The binder covers a patch of an NlpC/P60 domain-containing protein from Chamaesiphon, made up of an exposed helix face, the end of another helix, and nearby loop and strand residues. Every structure and binding outcome here is computed, and none has been measured.

Target sequence: MYQKILVCALLISASILPAHANSEERDEIFTSEDLYTVAVEAKSWQGTRYRYGGKDKNGIDCSHFVYAVYNRIFEGYDYRMADEYLHDSDFSPTKSPLVGDVIIFPAVGSSSAHMGIITDVQGKKFIGAQTSTGVKEASFASGSYWGKRPYRILSLLPSD

Starting minibinder, 64 residues: MRRKSRISPEFKKRAVLVYNALLHPEKAEEIIAQNPGLSDEDRQLIRDYADGSLDAMRAFLARA

Here is the predicted structure of the unmutated complex.
Amino acid sequence: MYQKILVCALLISASILPAHANSEERDEIFTSEDLYTVAVEAKSWQGTRYRYGGKDKNGIDCSHFVYAVYNRIFEGYDYRMADEYLHDSDFSPTKSPLVGDVIIFPAVGSSSAHMGIITDVQGKKFIGAQTSTGVKEASFASGSYWGKRPYRILSLLPSD
Amino acid sequence: MRRKSRISPEFKKRAVLVYNALLHPEKAEEIIAQNPGLSDEDRQLIRDYADGSLDAMRAFLARA
């Protein structure tokens, strides 16, 4: 059973059913509500300029942006470079993305890795710190620049 | 890794409402109506998010 007040709002955008009934391996778990809070935080960074190695509102890069957002919401969140997410045991690949999940575009040829945070599941949008625009929403729909690159979506929540 | 949220349950509930209003601005009044226990401040916050106000987003997070 889902939380009545919050799930009512989630029904607009929900893409999976929470099945998080097993708590024996964890003392405390988070829910999709925390991932919505990640997305709220992420959107508040819009307009921040890009800076390689940047870590704050004066300039930030893609991996530090995801770190800054997630670390605001989750205690003990460690910094990871974009490519490190592909092998990180805390994140599970998912074909059923949630708002707040991480999207990762691995390095391909001379193109460096990129990453961001899912902001719109149905609209296929994410927000990330991009060299050309700073922190801004972009599309990963199949016909878009990012949708044509290989990508994976990773979640701190288990997927069905 | 055991993950704890820094964010109170009450704040997270509001975050869901305001974010859904951001995604679906035409449903802001429906969201408000479905949550009759909201304060006047929270109702205005939902409307401000529906308008895409970056200032409202930042002000909301300052309360976390």

Each step alters the parent, meaning the best design so far. Residues belong to the binder unless marked as the target's.

Q: Leu17 in helix 1 has no steady target contact, and the terminal Ala64 grazes target Arg72. Does p.Leu17His/p.Ala64Arg strengthen predicted binding?

A: No, predicted binding gets far weaker. His17 also lacks a steady contact, while Arg64 forms a salt bridge with target Glu41 but sits near the positive target Arg72. The binder shifts, and Tyr19 and Tyr49 leave target Val40. Charge repulsion or a disturbed helix 1 could be responsible.

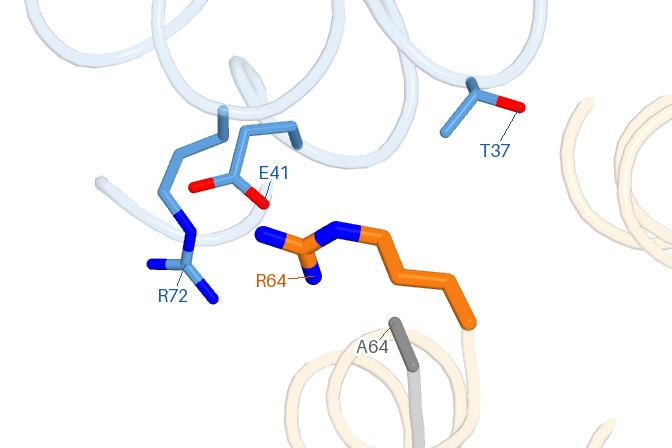
The p.Ala64Arg change, old side chain in gray and new in orange, with target Thr37, Glu41 and Arg72 in blue. These views use one predicted model apiece and draw its polar contacts as dashes; only those that persist from model to model count as bonds in the text.

Q: Arg6, in the N-terminal loop, lies along target residues 72 to 75 and hydrogen-bonds to the backbone of target Asn71 and Ile73. Could you check whether p.Arg6Lys gives the target a stronger predicted partner?

A: No, a roughly equivalent one is predicted, so the parent stays. Lysine loses the packing against target Arg72 but keeps the hydrogen bonds, suggesting that either long, positive side chain serves.

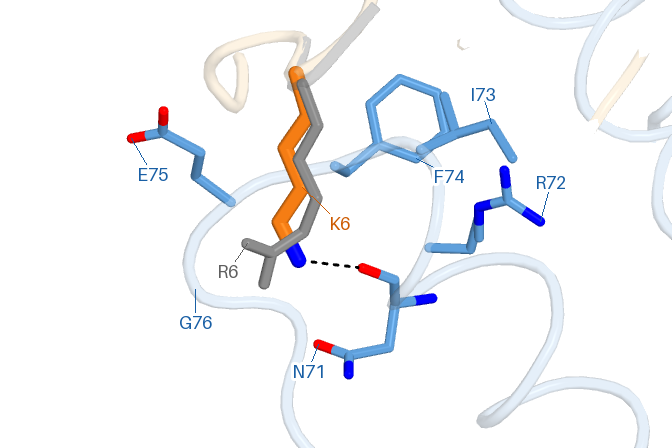
The p.Arg6Lys change beside target Asn71 through Gly76.

Q: Met1, at the tip of that loop, rests against target Asp90. Does the p.Met1His variant retain less predicted affinity than the parent?

A: No, it is expected to retain about the same, and is not adopted. His1 finds no steady partner, so the methionine contact probably contributes little.

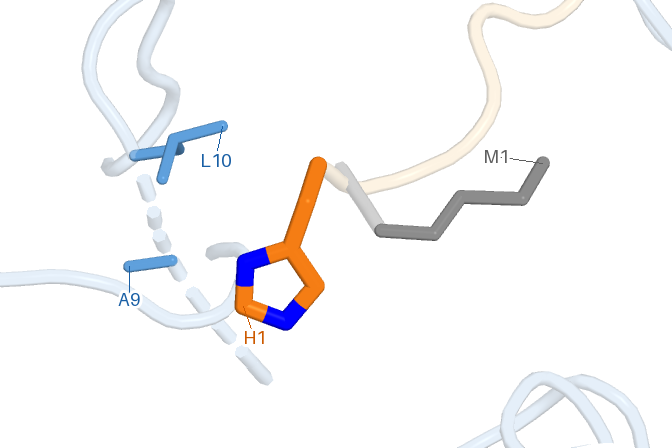
The p.Met1His change near target Ala9 and Leu10, with the old binder overlaid on the new pose.

Q: Loop residue Arg3 touches target Phe30, pairs with target Asp90 and hydrogen-bonds to the backbone of target Leu156. Asn20 in helix 1 brushes target Ile12, Ser13 and Tyr36. Gain, loss or no change from p.Arg3Trp/p.Asn20Lys?

A: A predicted gain, and this becomes the parent. Trp3 spreads across target Phe30, Phe74, Gly76, Tyr77, Asp90 and Leu156, while Lys20 only skims target Tyr36. The indole may suit this aromatic patch, or lysine may favor the helix more than asparagine does. Neither change is isolated.

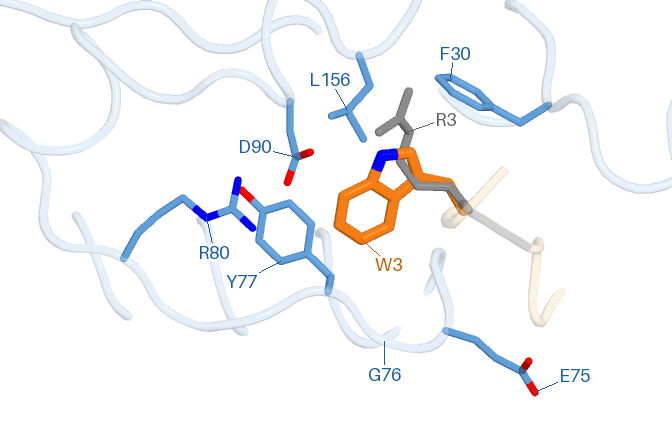
The p.Arg3Trp change among target Phe30, Tyr77, Asp90 and Leu156.

Q: In helix 1, Lys12 touches target Glu33 and forms a salt bridge with target Asp34, while Val18 grazes target Val40. Does p.Lys12Arg/p.Val18Leu strengthen modelled binding?

A: No, modelled binding gets weaker. Arg12 keeps the salt bridge but leaves target Glu33, Leu18 has no steady contact, and Phe60 comes off target Val40. Either larger side chain might disturb the fit.

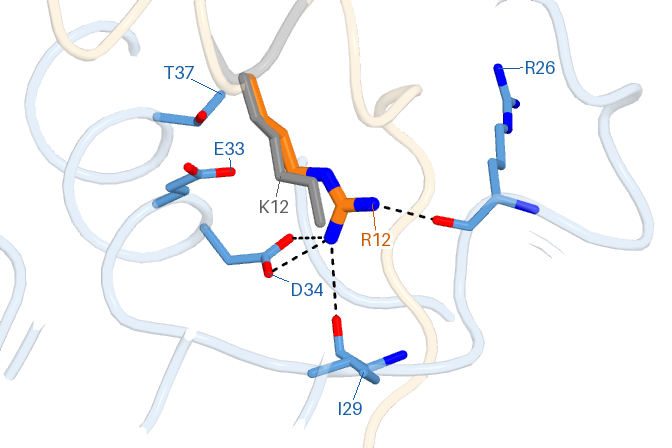
The p.Lys12Arg change near target Glu33 and Asp34, with the old binder overlaid on the new pose.

Q: Tyr19 in helix 1 nestles among target Tyr36, Ala39, Val40, Val99 and Thr119, hydrogen-bonding to the last one's backbone. Leu61 in helix 4 touches target Val40 and Glu41, and its backbone bonds to target Arg72. Does p.Tyr19Ile/p.Leu61Gln give the target a stronger predicted partner?

A: No, a much weaker one is predicted. Ile19 no longer reaches target Val99 or Thr119. Gln61 hydrogen-bonds to target Glu41 but loses the bond to target Arg72. Both the shorter reach at 19 and a polar group beside target Val40 plausibly hurt.

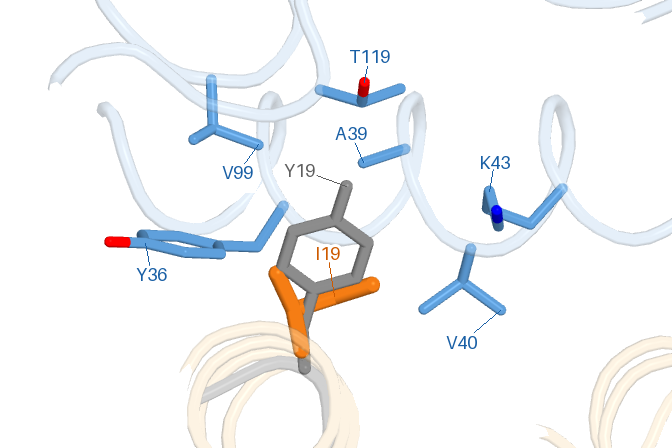
The p.Tyr19Ile change among target Tyr36, Val40, Val99 and Thr119.

Q: Met57 in helix 4 leans on target Lys43. Does the p.Met57Ile variant retain less computed affinity than the parent?

A: Yes, computed affinity falls sharply. Ile57 touches target Lys43 and Ser44, but Arg58 and Leu61 lose their hydrogen bonds to target Gln46 and Arg72, respectively. A stiff, beta-branched side chain may seat this helix less well than flexible methionine.

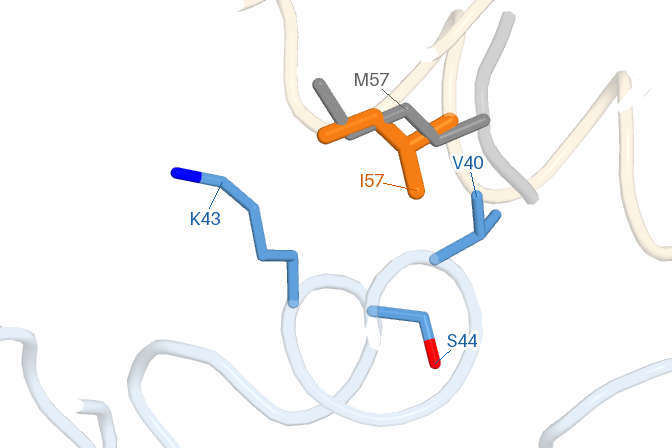
The p.Met57Ile change near target Val40, Lys43 and Ser44, with the old binder overlaid on the new pose.

Q: The parent's Tyr19 stretches from the target helix to target Val99 and Thr119. Gain, loss or no change from p.Tyr19Pro?

A: A large predicted loss. Pro19 touches only target Tyr36, the binder shifts, and Ala15, Val16 and Leu23 each lose a former contact. Proline removes the aromatic ring and, lacking a backbone NH, probably distorts helix 1.

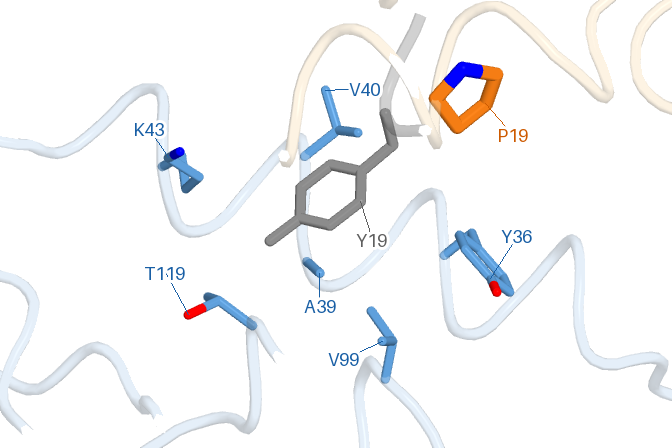
The p.Tyr19Pro change facing target Tyr36, Val40, Val99 and Thr119.

Q: Trp3 covers the patch around target Phe30, and Asp55 in helix 4 has no steady target contact. Does p.Trp3Arg/p.Asp55Ala strengthen predicted binding?

A: Yes, predicted binding strengthens, and both changes carry forward. Arg3 touches target Phe30 and bonds to the backbone of target Leu156, while Ala55 stays off the target. These contacts do not explain the gain, though alanine may stabilize helix 4. With arginine restored, tryptophan is evidently not needed to improve on the start.

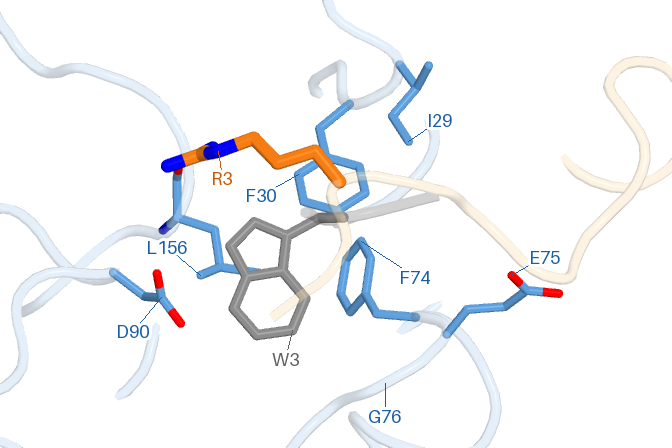
The p.Trp3Arg change among target Phe30, Asp90 and Leu156.

Q: In helix 1, Phe11 rests on target Thr37 and Leu23 on target Asp120. Could you check whether p.Phe11Leu/p.Leu23Lys makes a stronger predicted partner?

A: No, a far weaker one is predicted. Lys23 gains a salt bridge with target Asp120, but Leu11 has no steady contact and Leu61 leaves target Val40. The new charge pair may be too little to repay the lost packing.

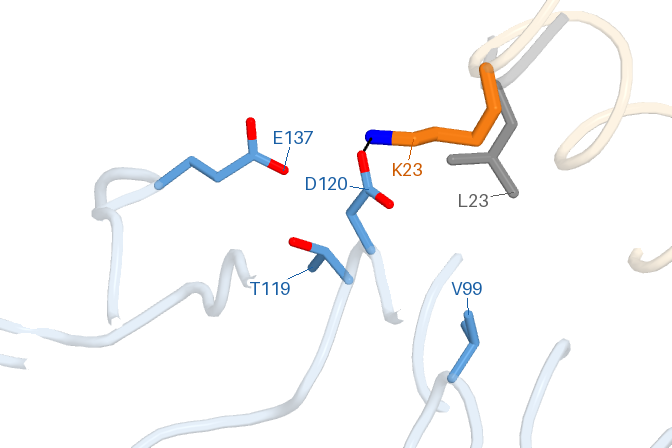
The p.Leu23Lys change beside target Thr119 and Asp120.

Q: Loop residue Lys4 lies against target Glu75, bonded backbone to backbone, and Lys12 meets target Glu33 and Asp34. Does the p.Lys4Glu/p.Lys12Thr variant retain less predicted affinity?

A: Yes, it is expected to retain less. Glu4 keeps the backbone bond and pairs with target Arg26, but brings negative charge near target Glu75. Thr12 loses the salt bridge to target Asp34. Removing positive charge from these acidic surroundings is a likely cost.

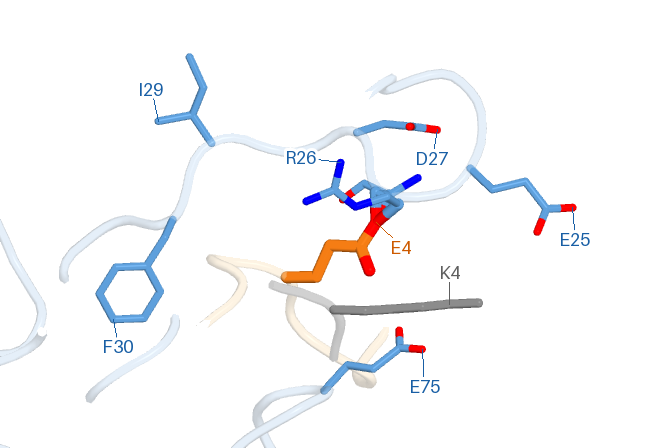
The p.Lys4Glu change near target Arg26 and Glu75.

Q: Met1 now touches target Phe30, Tyr77 and Leu156, while Arg6 hydrogen-bonds to target Asn71 and Ile73. Gain, loss or no change from p.Met1His/p.Arg6Trp?

A: A large predicted loss. The binder shifts, His1 merely grazes target Asp90, and Trp6 keeps its packing but loses the bonds to target Asn71. Tryptophan is the likelier cause, since His1 alone makes little difference, albeit in an earlier parent.

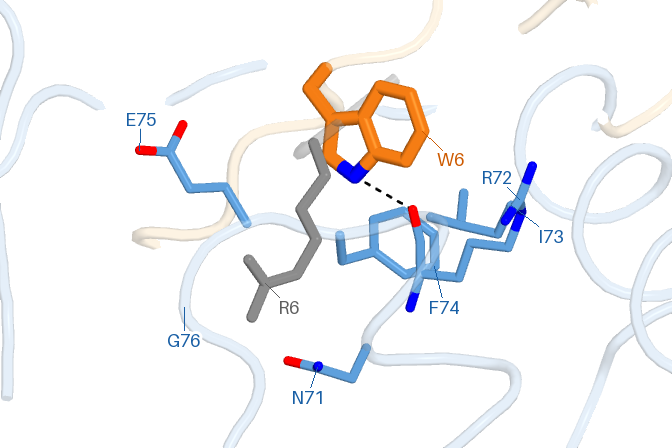
The p.Arg6Trp change beside target Asn71 through Gly76.

Q: Tyr19 fills its site between target Tyr36 and Thr119, and Leu54 in helix 4 touches target Ser44. Does p.Tyr19Lys/p.Leu54Tyr strengthen modelled binding?

A: No, modelled binding gets far weaker. The binder cannot be placed reliably, so its contacts are unknown. Losing Tyr19 is a plausible cause, consistent with its other replacements, but Tyr54 may contribute.

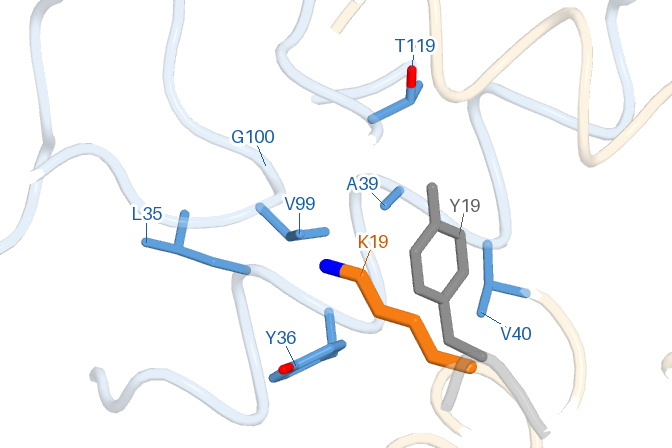
The p.Tyr19Lys change near target Tyr36, Val99 and Thr119, with the variant overlaid on the parent's pose.

Q: Loop residue Ile7 sits against target Thr37 and Ile73. Does p.Ile7Met give the target a stronger predicted partner?

A: No, a roughly equivalent one is predicted, and Ile7 stays. Methionine keeps those contacts and also reaches target Arg72, so either hydrophobic side chain seems adequate.

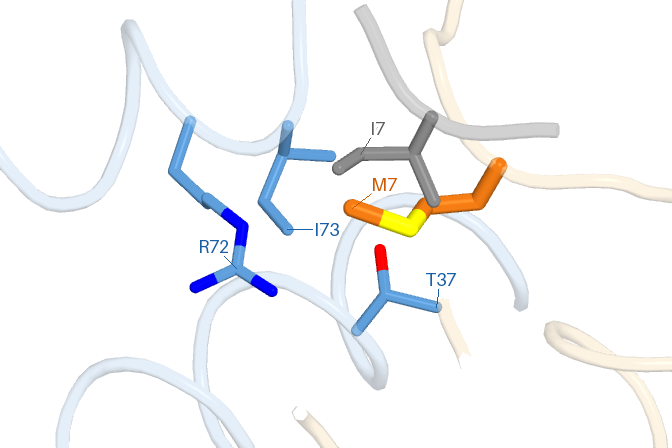
The p.Ile7Met change with target Thr37, Arg72 and Ile73.

Q: Tyr49 in helix 3 only brushes target Val40. Does the p.Tyr49Phe variant retain less predicted affinity than the parent?

A: No, it is predicted to hold more, and becomes the parent. Phe49 settles against target Val40, although Phe60 loses its contact there. Removing the hydroxyl probably lets the ring meet this nonpolar spot without burying a polar group.

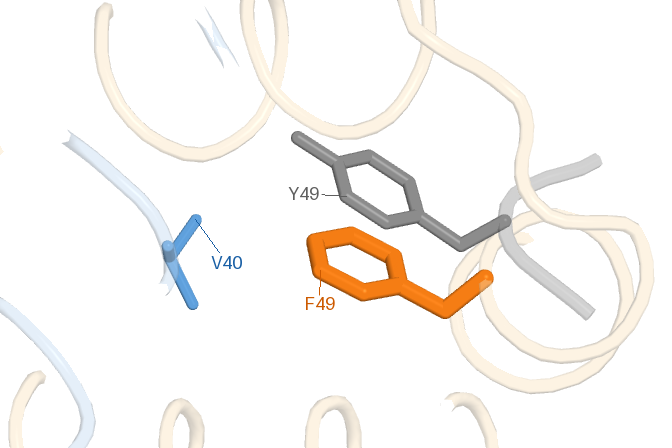
The p.Tyr49Phe change beside target Val40.

Q: Lys4 bonds backbone to backbone with target Glu75, and Ala64 grazes target Arg72. Gain, loss or no change from p.Lys4Ala/p.Ala64Glu?

A: Essentially no change is predicted, so the parent stays. Ala4 keeps the packing and backbone bond, and Glu64 still hardly meets target Arg72. Position 4 appears to work mainly through its backbone.

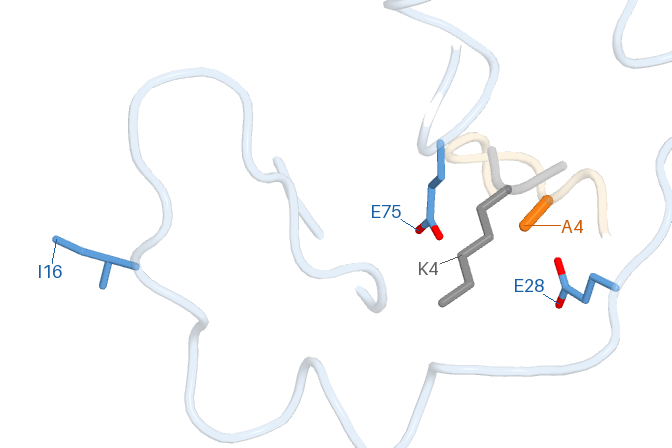
The p.Lys4Ala change near target Glu28 and Glu75.

The best design overall carries p.Asn20Lys/p.Tyr49Phe/p.Asp55Ala. It is predicted to bind far better than the start, with a confidently modelled interface.

Final sequence: MRRKSRISPEFKKRAVLVYKALLHPEKAEEIIAQNPGLSDEDRQLIRDFADGSLAAMRAFLARA

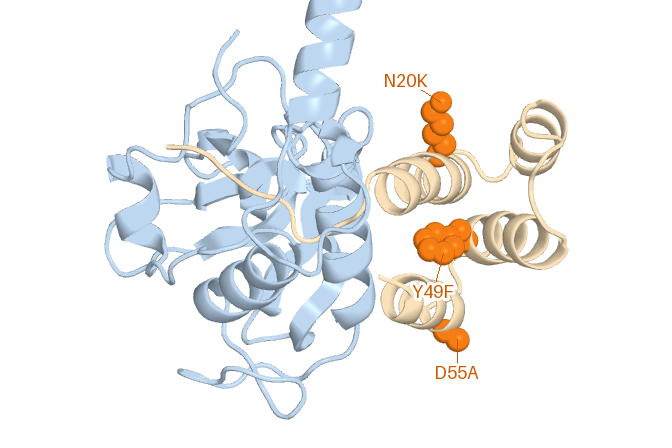
The final complex, target in pale blue and binder in pale orange, with side chains that differ from the start as orange spheres.

The predictions favor nonpolar cover for the target helix around Thr37, Val40 and Lys43. On the binder, that means Tyr19 with its reach to the backbone of target Thr119, phenylalanine at 49, flexible methionine at 57, and probably Phe11 and Leu61. Along the N-terminal loop, they favor a backbone bond at 4, arginine or lysine at 6, and isoleucine or methionine at 7. Lys12 appears to suit target Glu33 and Asp34. Lys20 and Ala55 help as a pair despite scarcely meeting the target, and their separate contributions are unknown.

The predictions disfavor proline at 19 and isoleucine at 57. Less certainly, because these changes come paired with others, they also disfavor isoleucine or lysine at 19, tryptophan at 6, an acid beside target Glu75, and a new salt bridge gained at the expense of packing.